Substitutions in a minibinder against a Myxococcia FHA domain-containing protein

A strand histidine, able both to form hydrogen bonds and to offer a flat ring for packing, was the most distinctive residue of this site. The target was an FHA domain-containing protein from Myxococcia, and the binder was a helical, 74-residue minibinder. All structures and binding outcomes here were computed, not measured.

Target sequence: MKVFLEVDKGHNAGARYEIAQRSYRAVGRAGGADLTVQLSKEGDQVLDPDDIRRVEDHLHKRSGKPAHSDKPRLGAFSRGRDIRIDDEKVSRAHAMVFVDDDGPSVVDLGSTNGTRVNGDRVEDAELSEGDIVHIGKTRFVVKIEP

Starting binder: NNDDEENERMFAHMAEVKPEIKKLAKENGLTEKEIMKELRAFAARDVKSITDYSPKDLVERLVVKAKAAKAAAQ

In the starting model, binder helix 1 ran across that histidine, H134, reaching from target K9 and K137 to the loop bearing N118 and D120. Helices 2 and 3 covered a neighboring target patch that included D8, G130, I132 and K143.

1. Carrying D4W, the binder was predicted to bind more strongly than the starting design. The aspartate in helix 1 had touched only target K137, whereas tryptophan also reached K89, N113 and G136. Its broad ring probably suited the lysines' hydrocarbon stems and the exposed glycine backbone. W4 was carried forward.

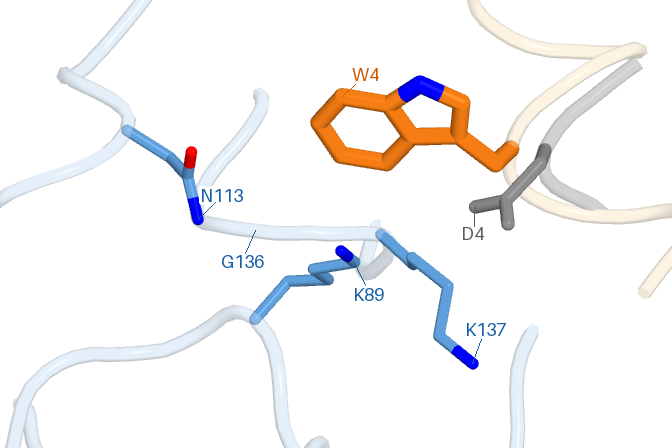
D4W, with the old side chain gray, the new one orange, and target K89, N113, G136 and K137 blue. Only one of the repeated predictions is pictured each time, with dashes for its possible hydrogen bonds; the description keeps to bonds found in a majority of the models.

2. K18R with K48A was modelled as very detrimental to binding, relative to the best design so far. Binder K18 had formed a salt bridge with target D120 and a hydrogen bond to the N118 backbone, while K48 in helix 3 had rested against target D8. The candidate had no reliable pose, and neither substitution could be blamed alone.

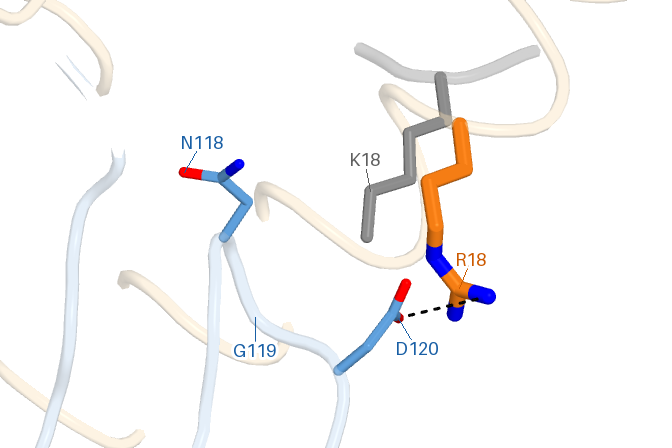
K18R beside target N118, G119 and D120.

3. With N1Q and W4K, predicted affinity fell sharply. The binder's first residue had only grazed target K137, but W4 had covered a patch containing target K89 and K137. A lysine there might have been repelled, although the paired change and an uncertain pose left that unproven.

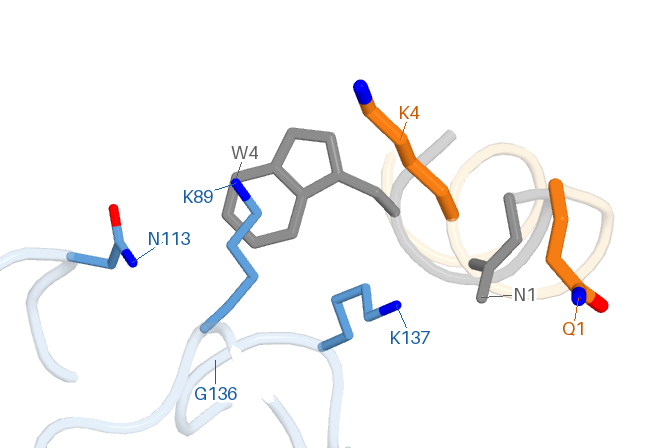
W4K and N1Q with target K89, N113, G136 and K137.

4. The N7L candidate was predicted to bind less tightly than the best design so far. From helix 1, N7 had hydrogen-bonded to target K9, H134 and the backbone of K137. No dependable pose emerged, but leucine's similarly sized side chain cannot make such bonds, which plausibly explained the loss.

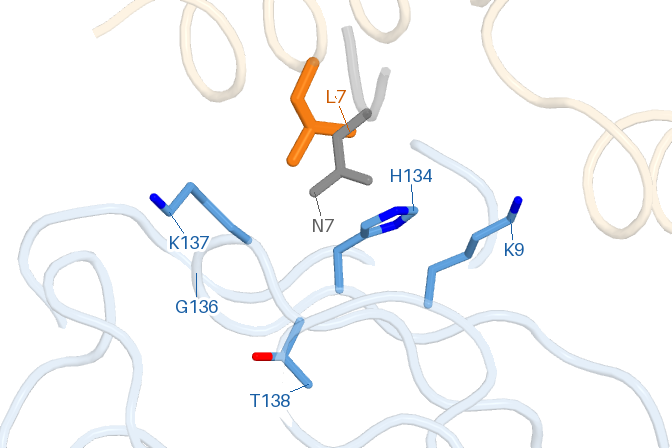
N7L among target K9, H134, G136, K137 and T138.

5. Next came F11L, which lowered the computed affinity. The phenylalanine, a helical turn beyond binder N7, had lain against target R116, G119 and H134. A flat ring probably fitted the planar arginine and histidine groups better than a branched chain, though this candidate could not be placed with confidence.

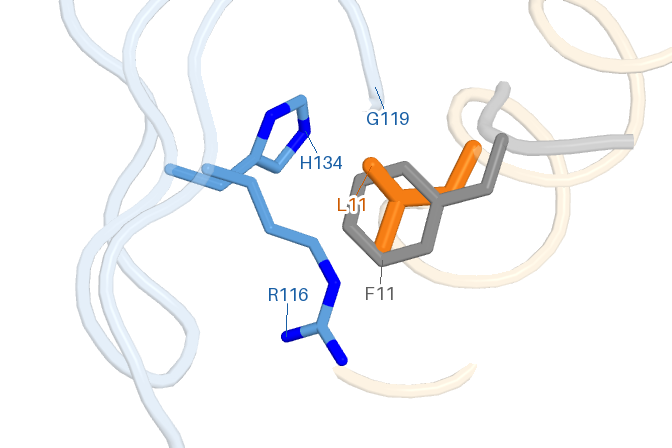
F11L next to target R116, G119 and H134.

6. For N7E with F11Q, the prediction was severely impaired binding. Glutamate's side chain could not donate a hydrogen bond to the target K137 backbone, and glutamine offered no aromatic face to target R116 and H134. Either could have mattered, and the new contacts were unresolved.

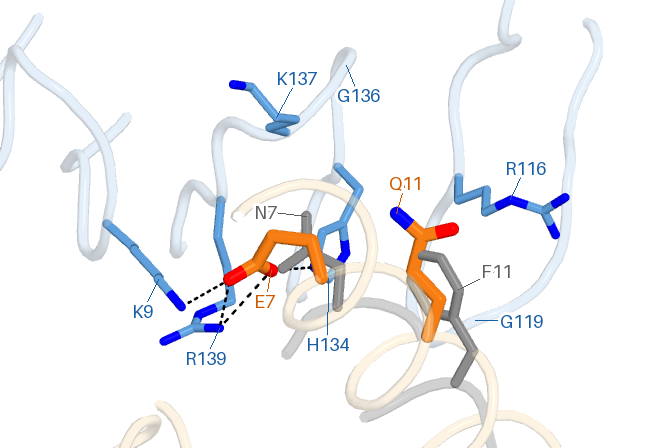
N7E and F11Q with target residues including K9, R116, H134 and K137.

7. With K18F, the modelled interaction was much weaker than that of the best design so far. Phenylalanine could replace neither the lysine's charge pairing with target D120 nor its hydrogen bond to the N118 backbone. That was the likely cost, though no trustworthy pose confirmed it.

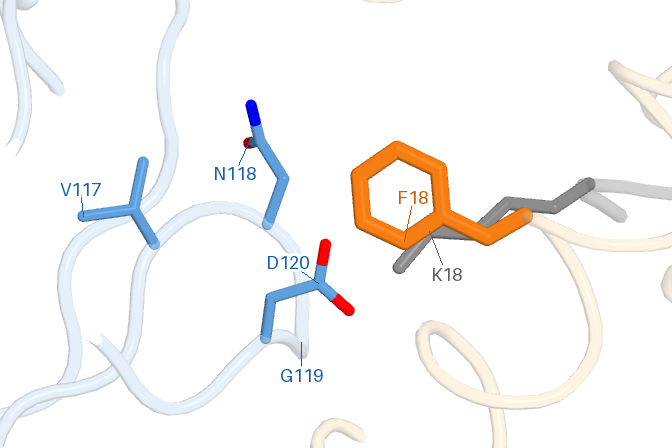
K18F alongside target V117, N118, G119 and D120.

8. W4F was predicted to be highly detrimental to binding. Tryptophan had spanned target K89, N113, G136 and K137, while the phenylalanine's placement was uncertain. Aromatic character alone seemed insufficient, perhaps because the patch required the larger double ring.

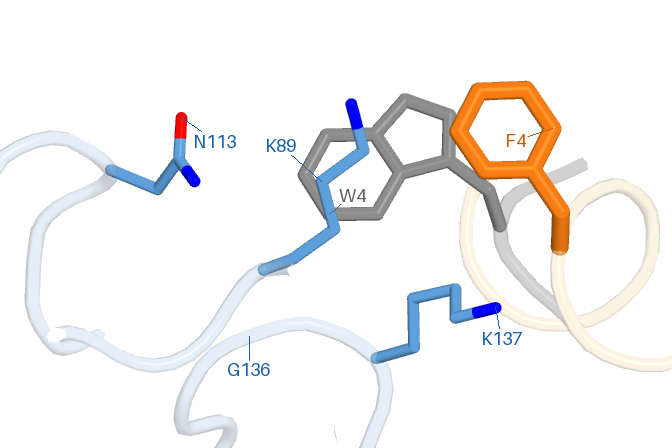
W4F with target K89, N113, G136 and K137.

9. With N7T, expected affinity decreased. Threonine only brushed target H134, G136 and K137, making none of the asparagine's hydrogen bonds. Binder E6 also lost its packing against target K9, and binder K18 its bond to the target N118 backbone. The position apparently needed the amide's reach and geometry as well as polarity.

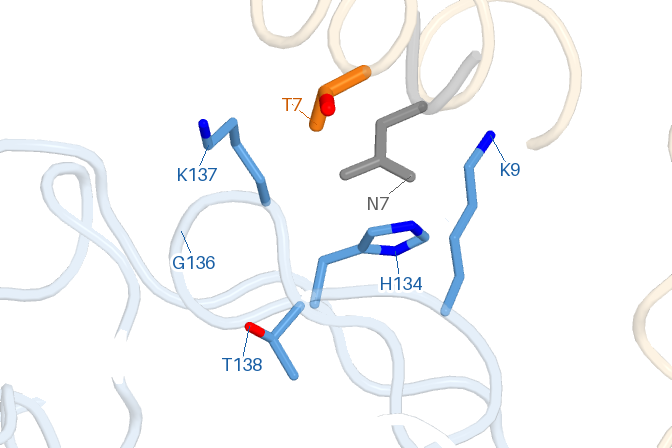
N7T near target K9, H134, G136, K137 and T138.

10. The N1Y candidate was computed to bind far less tightly than the best design so far, and it had no convincing pose. The terminal asparagine had made only glancing contact with target K137, so the contacts did not explain the drop.

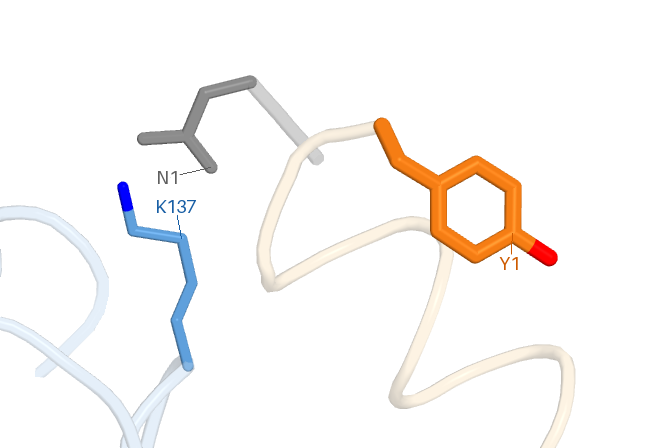
N1Y laid onto the earlier design's pose, with target K137.

11. Combining F11K and I50L greatly lowered predicted affinity. A positive charge replaced the ring beside target R116, which may have added repulsion to lost packing. Binder I50, in helix 3, had scarcely reached target I132, but its share could not be separated, and the new arrangement was uncertain.

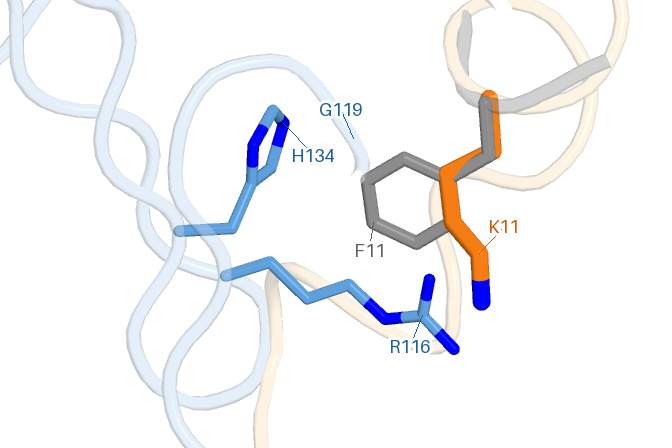
F11K laid onto the earlier design's pose, with target R116, G119 and H134.

12. For R40Y, the model indicated badly impaired binding. The arginine in helix 2 had leaned on target S128 and G130, next to the acidic E129 and D131. A flexible, positive side chain may have suited that stretch better than a rigid ring, although there was no firm pose to check.

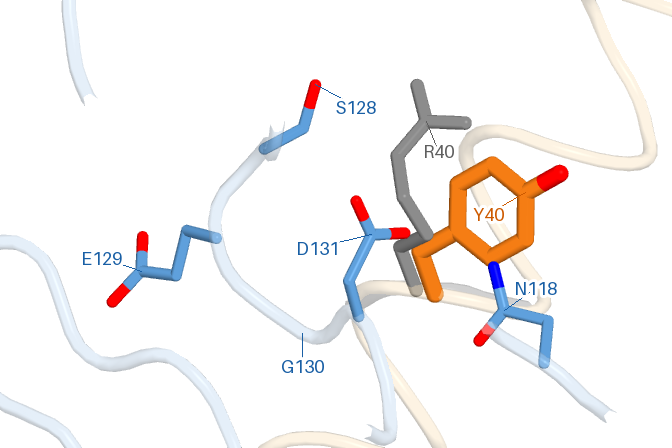
R40Y laid onto the earlier design's pose, with target N118, S128, E129, G130 and D131.

13. Carrying M10F, the binder formed a much stronger predicted interaction than the best design so far. Methionine in helix 1 had merely skimmed target H134 and R139, whereas phenylalanine settled against I132 and H134. Binder K48 also gained a hydrogen bond to the target D8 backbone. The ring probably filled an underpacked space over the strand, and F10 was kept alongside W4.

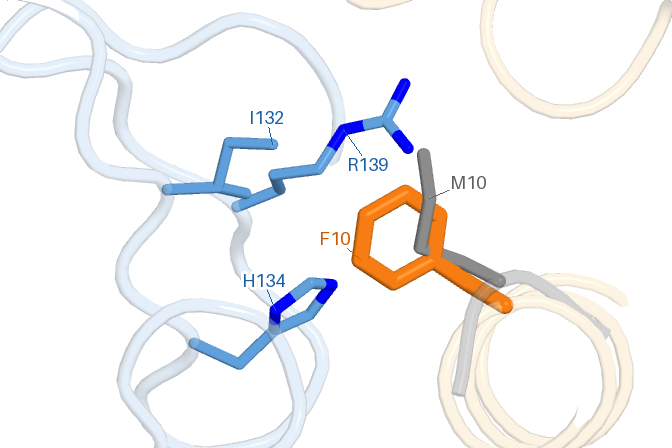
M10F with target I132, H134 and R139.

14. K18N was expected to harm binding considerably, relative to this new best design. Asparagine hydrogen-bonded to target D120, but the salt bridge and the bond to the N118 backbone disappeared. A short, neutral side chain appeared to be a poor replacement for lysine's length and charge.

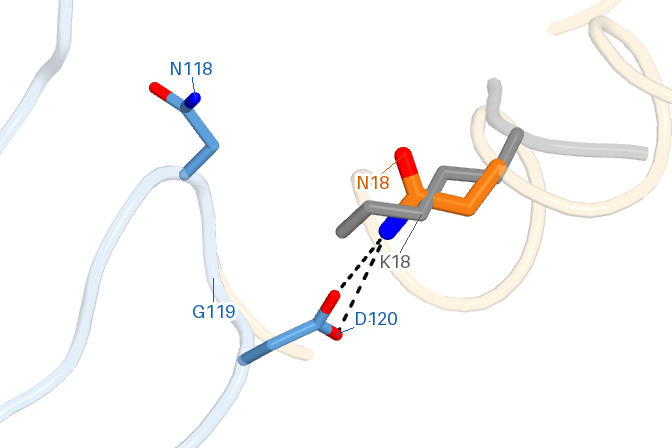
K18N beside target N118, G119 and D120.

15. With F11W and V47I, computed affinity decreased steeply. Binder W11 retained the phenylalanine's partners and added a hydrogen bond to target H134. In helix 3, I47 met target D8, I132, R139 and V141, just as valine had. Only binder A43's contact with target G130 was lost, so the contacts explained little. Extra bulk at either position may have disturbed a close fit.

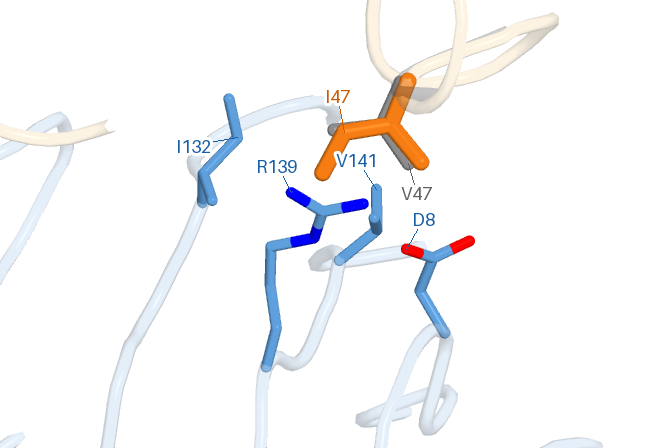
V47I among target D8, I132, R139 and V141.

16. The candidate with D3W and A44L was predicted to bind more tightly than the best design so far. Binder D3 had touched target K137, and tryptophan extended that contact to K9, G10 and H11. In helix 2, A44's backbone hydrogen bond to target K143 gave way to leucine packing against E129, G130 and K143. Binder M14, K18 and R40 gained packing with target G119, D120 and D131, respectively, while binder A43 lost contact with target G130. Wider coverage probably helped, though neither substitution was tested alone. Both were kept.

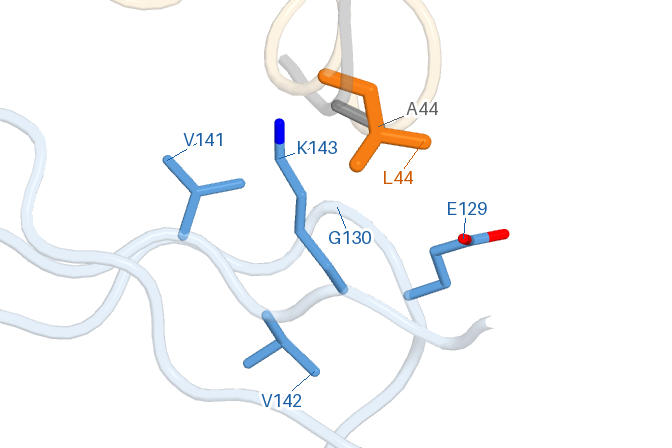
A44L with target E129, G130, V141, V142 and K143.

17. Pairing W3L with M14L left modelled affinity far below that of the best design so far. Binder L3 kept target K9, G10 and K137 but lost H11, while binder L14 kept target N118 but lost G119. Binder N7 also lost its hydrogen bonds to target K9 and H134, suggesting that one or both substitutions had altered how helix 1 sat.

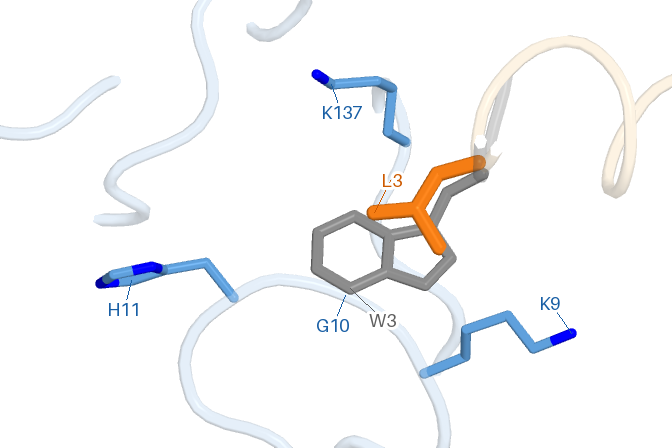
W3L near target K9, G10, H11 and K137.

The best design overall was candidate 16, carrying D3W, D4W, M10F and A44L. It had a confidently modelled interface and was predicted to bind far better than the start.

Final binder: NNWWEENERFFAHMAEVKPEIKKLAKENGLTEKEIMKELRAFALRDVKSITDYSPKDLVERLVVKAKAAKAAAQ

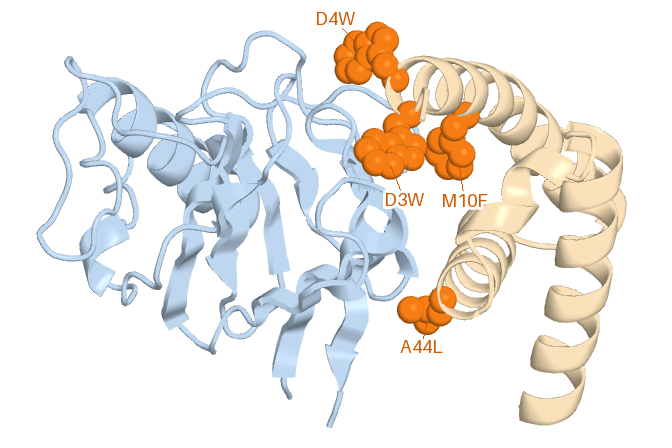
The whole final complex, with the target pale blue, the binder pale orange and side chains that differ from the start as orange spheres.

The predictions favored a binder whose first helix surrounded precise polar contacts with aromatic rings: W4 against target K89 and K137, F10 over target I132 and H134, and F11 against target R116 and H134. The polar anchors were binder N7, with its amide bonded to target K9, H134 and the K137 backbone, and binder K18, with its long, positive side chain reaching target D120. On helix 2, arginine was preferred to tyrosine at position 40. Support for the large W3, the hydrophobic M14, L44 and V47, and the positive K48 came only from paired substitutions.

The predictions argued against replacing N7 or K18, shrinking W4, removing the ring at position 11 or putting tyrosine at position 1. They also disfavored enlarging positions 11 and 47 together. Added bulk seemed most useful where the original side chain faced target surface that it had left uncovered.